# Mutating a nanobody against UBC9

The target is the SUMO-conjugating enzyme UBC9 from Pancrustacea: MNWECAIPGKKGTPWEGGSYKLRMIFKDDYPSSPPKCKFEPPLFHPNVYPSGTVCLSLLDEDKDWRPAITIKQILLGIQDLLNEPNIKDPAQAEAYTIYCQNRLEYEKRVRAQARAMAATE

The starting nanobody, numbered sequentially along its chain, is: DVQLVESGGGLVNPGGSLRLSCAASGRTSSASIMGWFRQAPGKEREFVVAITGGGRTYDAVSLEGRFTISRDNAKNTVYLQINSLRPEDTAVYYCASLDIFIKEFYSRPSFYDYWGQGTLVTVSS

All structures and outcomes here are computed predictions, untested by experiment.

## Step 1: F101Y and I102Y

With F101Y and I102Y in CDR3, the binder is predicted to hold the target more loosely. Both mutations put a polar aromatic side chain in place of a purely hydrophobic one. Neither version settles into a reliable pose, so contacts cannot explain the difference. The starting sequence remains the working design.

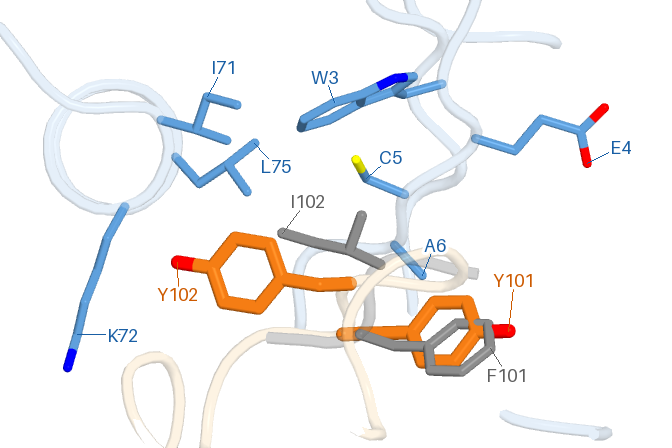
F101Y and I102Y near target residues Trp3, Cys5 and Leu75, with old side chains gray, new ones orange and target residues blue. Throughout, dashed lines are the polar contacts of just the one model drawn; some don't hold up in repeat predictions, and the text doesn't count them.

## Step 2: L98S and E104D

The predicted effect of L98S and E104D, both in CDR3, is unfavorable for binding. Serine replaces a greasy side chain with a small polar one, and aspartate shortens an acid. The binder's placement is still uncertain, leaving the cause unknown. Both mutations are dropped.

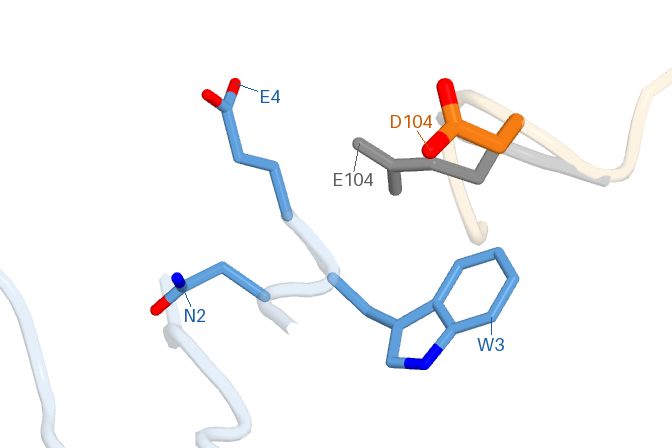
E104D beside target residues Asn2, Trp3 and Glu4.

## Step 3: L98D and F111Y

The variant with L98D and F111Y in CDR3 is predicted to bind better than the working design. A defined pose now appears. The binder's Asp98 forms a salt bridge with Lys72 on a target helix, which leucine cannot do, and the backbone of its Tyr111 hydrogen-bonds to the same lysine.

Charge pairing plausibly anchors the loop, although the two contributions cannot be separated. Both mutations enter the working design.

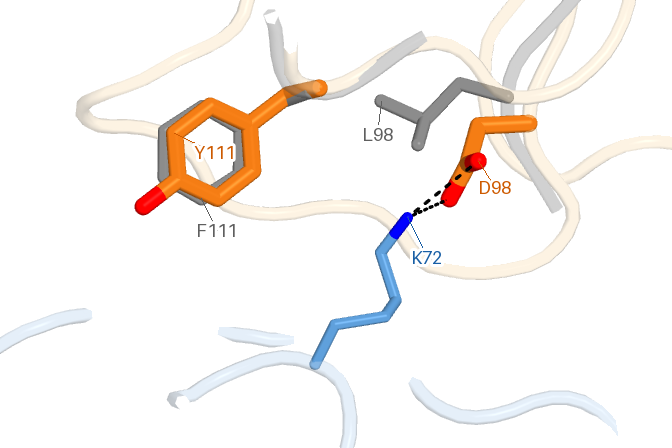
L98D and F111Y around target Lys72.

## Step 4: S30G and G54N

With S30G in CDR1 and G54N in CDR2, the binder is predicted to bind far more loosely. Its Ser30 has no stable target contact and its Gly54 only grazes target residues Ala119 to Glu121, yet the variant loses its defined pose.

Adding or removing glycine changes the shapes a backbone can adopt, so altered loop geometry is a possible cause. Neither mutation is kept.

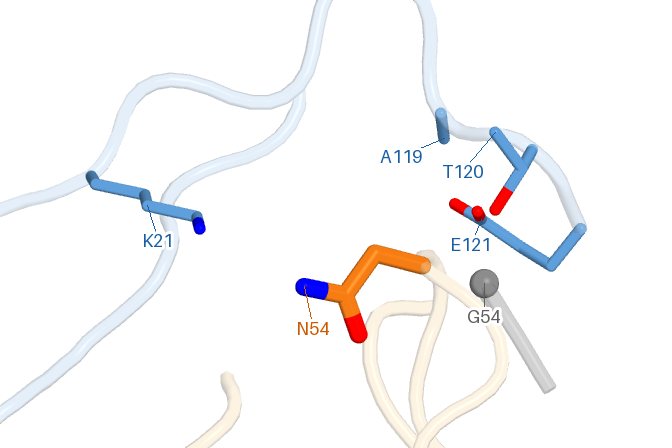
G54N with target residues Lys21, Ala119, Thr120 and Glu121.

## Step 5: F105L and Y106R

For the CDR3 mutations F105L and Y106R, the computed effect on binding is strongly favorable. The binder's Leu105 rests against target Trp3 as phenylalanine did, and neither tyrosine nor arginine at 106 makes a lasting contact.

The gains lie nearby: binder Phe101 now packs against target Cys5, and binder Ile102 against Trp3. The pair may let CDR3 sit closer to this target strand. Both are carried forward.

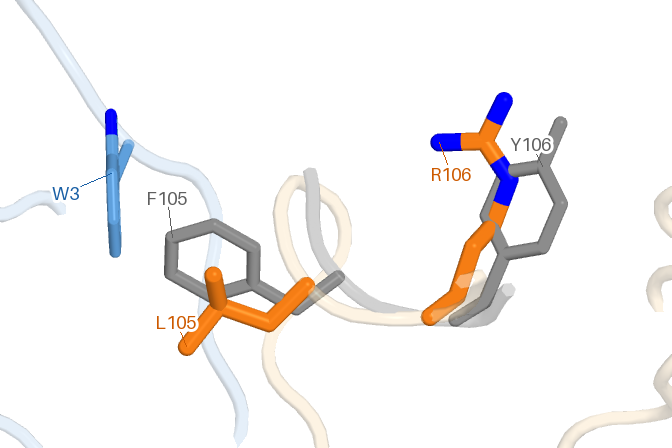
F105L and Y106R with target Trp3.

## Step 6: D98N and R106Y

Compared with the working design, the CDR3 variant with D98N and R106Y has worse predicted binding. Asparagine resembles aspartate but lacks its charge, and the salt bridge to target Lys72 disappears. Binder Ile100 stops packing on that lysine, Tyr111 loses its hydrogen bond to it, and Phe101 leaves target Cys5.

This fits a role for an acid at 98, but the return to Tyr106, still without steady contact, may also contribute. The binder keeps Asp98 and Arg106.

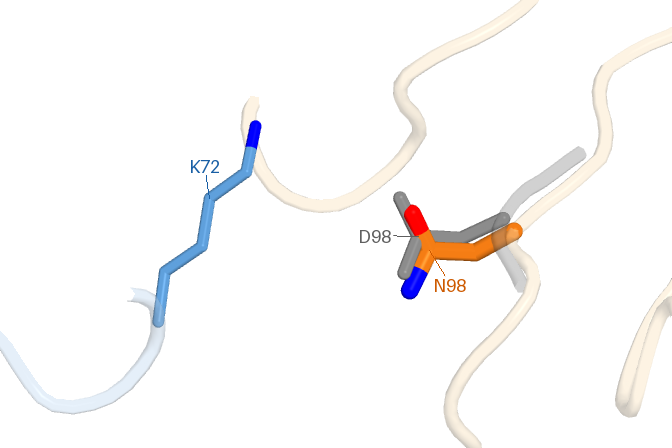
D98N beside target Lys72.

## Step 7: G54S and I102V

G54S in CDR2 and I102V in CDR3 give a binder predicted to bind more loosely. Its Ile102 spans target Trp3, Cys5 and Leu75, whereas valine, a carbon shorter, no longer reaches Leu75. Its Ser54 merely brushes target Glu121.

Packing is also lost between binder Arg56 and Glu121, binder Ile100 and Lys72, and binder Phe101 and Cys5. An underfilled hydrophobic patch is one possible explanation. Both mutations are discarded.

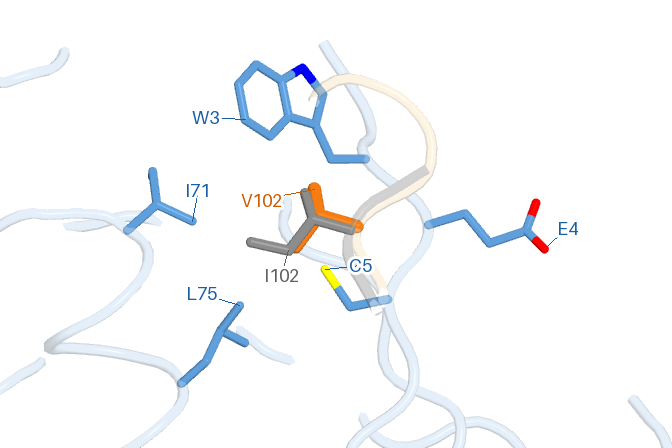
I102V with target residues Trp3, Cys5, Ile71 and Leu75.

## Step 8: E104I and L105F

The modelled effect of E104I and L105F in CDR3 is strongly unfavorable for binding. In the working design both binder residues lie against target Trp3, and Glu104 hydrogen-bonds to the backbone of target Glu4.

Isoleucine's side chain cannot make that bond, and phenylalanine restores the bulk removed in step 5. Either could explain why the variant has no dependable pose. The working design stands.

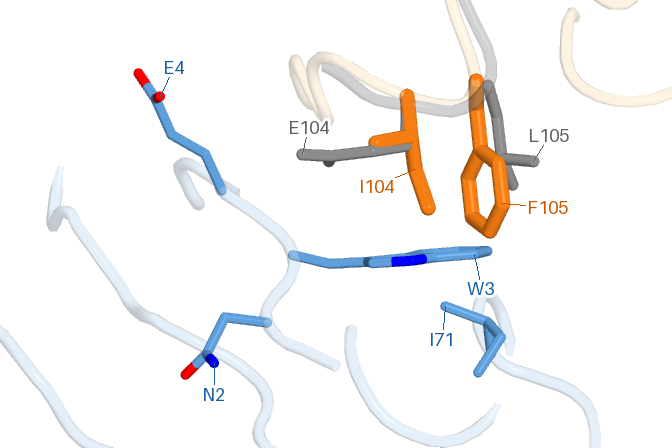
E104I and L105F, laid onto the earlier design's pose, near target residues Asn2, Trp3, Glu4 and Ile71.

## Step 9: D98E and D99I

Against the working design, the variant with D98E and D99I in CDR3 has roughly equivalent predicted binding. The binder's Glu98 preserves the salt bridge with target Lys72, suggesting that either acid can serve. Its Ile99 packs against target Pro8, which aspartate scarcely reached, but its Tyr111 loses the hydrogen bond to Lys72.

Gain and loss may cancel, and the mutations are not adopted.

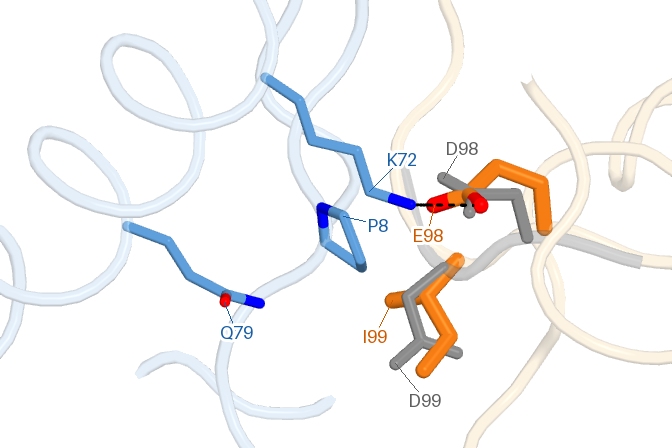
D98E and D99I with target residues Pro8, Lys72 and Gln79.

## Step 10: S29E and Y111D

With S29E in CDR1 and Y111D in CDR3, predicted binding is far looser. The binder's Ser29 lies at the fringe of target Lys11, while its Tyr111 packs against and hydrogen-bonds to target Lys72.

Placing acids near lysines looks attractive, yet no reliable pose survives. Losing the aromatic ring that covers Lys72 may outweigh any electrostatic gain, though Glu29 could also be responsible. Neither is retained.

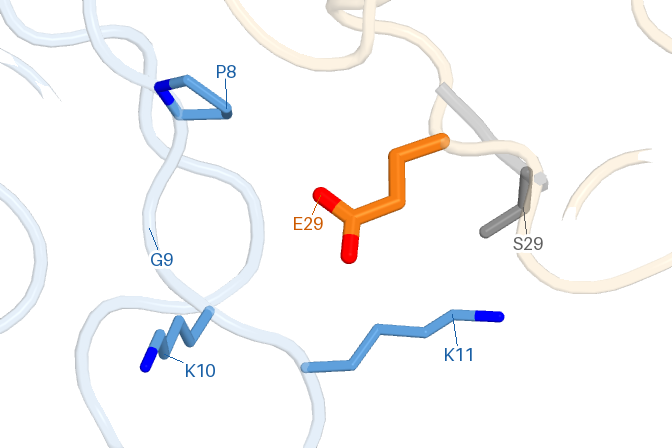
S29E, laid onto the earlier design's pose, near target residues Pro8 to Lys11.

## Step 11: F101H and I102P

F101H and I102P in CDR3 are predicted to be highly unfavorable for binding. Binder Phe101 packs on target Cys5 and Ala6 and forms a backbone-to-backbone hydrogen bond with Ala6, while binder Ile102 fills the neighboring hydrophobic patch.

Histidine is more polar, and proline constrains the backbone. The pose becomes uncertain, perhaps because the loop no longer fits the target strand. The working design is unchanged.

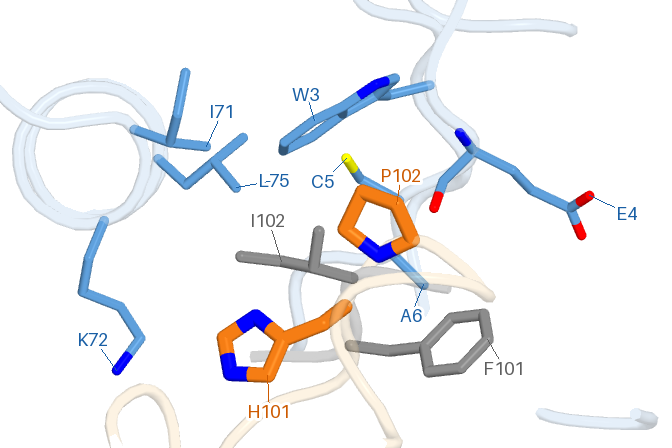
F101H and I102P, laid onto the earlier design's pose, with target residues Trp3 to Ala6 and Leu75.

## Step 12: F101W and K103L

The CDR3 variant with F101W and K103L is predicted to bind much worse than the working design. Binder Trp101 keeps phenylalanine's contacts. Binder Leu103 retains the packing and backbone hydrogen bond with target Glu4 but cannot form lysine's salt bridge to it. Binder Ile100 packing and the Tyr111 hydrogen bond at target Lys72 are also lost.

The missing charge or the larger ring may shift the loop. Both mutations are dropped.

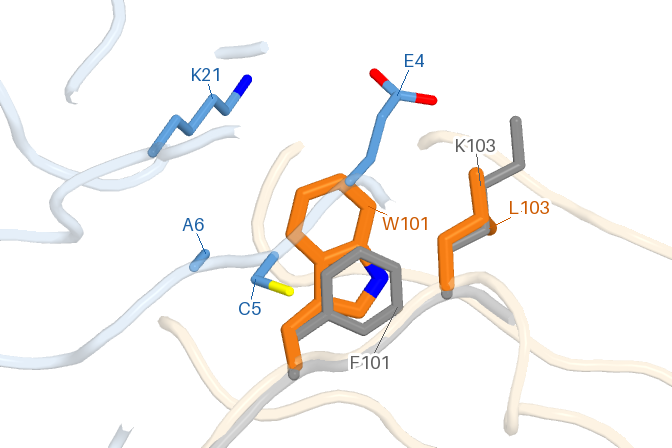
F101W and K103L with target residues Glu4, Cys5, Ala6 and Lys21.

## Step 13: D98S and E104D

Carrying D98S and E104D in CDR3, the binder is expected to bind far more loosely. Its Ser98 offers only a glancing contact with target Lys72 in place of a salt bridge, and its Ile100 stops packing there.

Its Asp104 still packs on target Trp3 but hydrogen-bonds to that residue instead of the Glu4 backbone, probably because its reach is shorter. Neither change is carried forward.

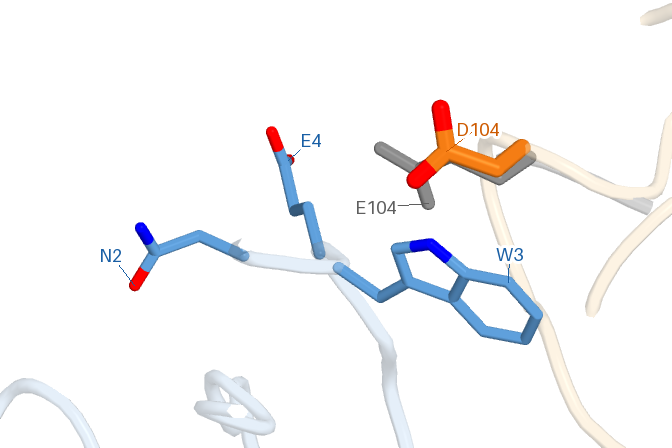
E104D with target residues Asn2, Trp3 and Glu4.

## Step 14: Y58F and D113E

The predicted effect of Y58F in CDR2 and D113E in CDR3 is favorable for binding. Binder position 58 has no steady target contact with or without its hydroxyl. Binder Glu113 gives up the salt bridge that aspartate made with target Lys72, while binder Phe101 gains packing on target Glu4.

These contacts do not clearly explain the gain, but they suggest that the bridge from 113 is dispensable. Both mutations join the working design.

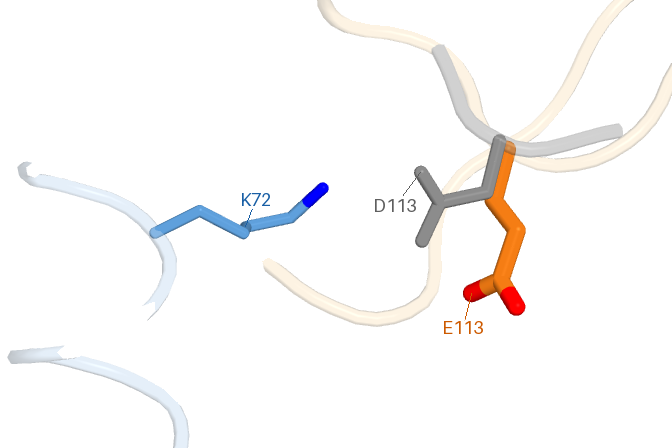
D113E and target Lys72.

## Step 15: E104D and L105P

Set against the working design, the variant with E104D and L105P in CDR3 has far worse computed binding. Binder Asp104 stays against target Trp3 but loses the hydrogen bond to the Glu4 backbone, and binder Pro105 loses steady contact with the target.

Binder Lys103 no longer forms its salt bridge with Glu4, binder Ile100 leaves Lys72, and binder Arg27 comes close to the like charge of target Lys11. Such widespread changes suggest a displaced loop. Both mutations are rejected.

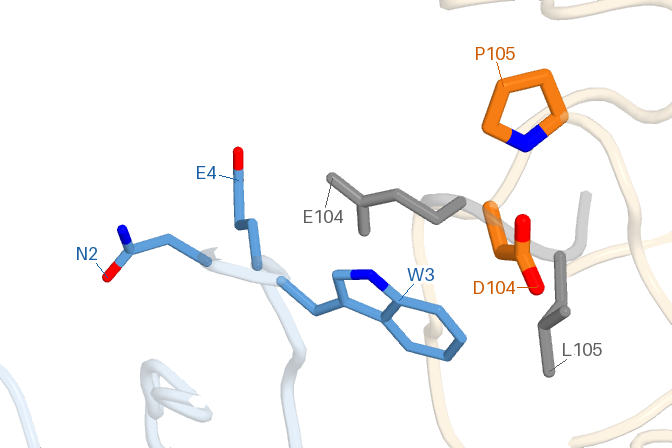
E104D and L105P near target residues Asn2, Trp3 and Glu4.

## The resulting design

The best design comes from step 14 and carries Y58F, L98D, F105L, Y106R, F111Y and D113E. It is predicted to bind far better than the starting nanobody, with a confidently modelled interface.

Its sequence is: DVQLVESGGGLVNPGGSLRLSCAASGRTSSASIMGWFRQAPGKEREFVVAITGGGRTFDAVSLEGRFTISRDNAKNTVYLQINSLRPEDTAVYYCASDDIFIKELRSRPSYYEYWGQGTLVTVSS

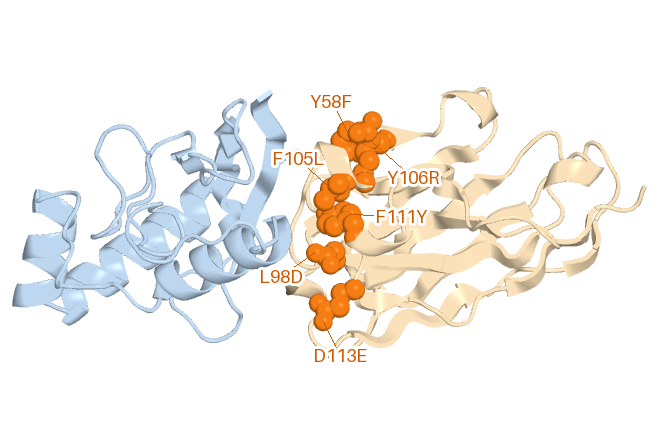
The final complex, with the target pale blue, the binder pale orange and side chains that differ from the start as orange spheres.

## What UBC9 wants from a binder

The predictions favor a CDR3 that lies along the target strand from Trp3 to Ile7 and reaches the helix bearing Lys72, Leu75 and Leu76. Because mutations come in pairs, individual preferences are inferences.

At the helix, the binder benefits from an acid at 98 to pair with target Lys72 and an aromatic Tyr111 to cover it. Binder Ile100 packs against target Ile7, Lys72, Leu75 and Leu76, and its loss of contact with Lys72 repeatedly accompanies weaker predicted binding.

Along the strand, the favored binder residues are hydrophobic Phe101, Ile102 and Leu105, positive Lys103 opposite target Glu4, and Glu104, long enough to reach that residue's backbone. Binder positions 101 and 103 also pair with the strand through backbone hydrogen bonds. From CDR2, Arg56 adds a salt bridge to target Glu4 and packs on target Glu121, whose backbone hydrogen-bonds to binder Thr52.

The predictions argue against removing the binder's charges at 98 or 103, shortening 102 or 104, placing proline at 102 or 105, and replacing Gly54, Phe101 or the ring at 111.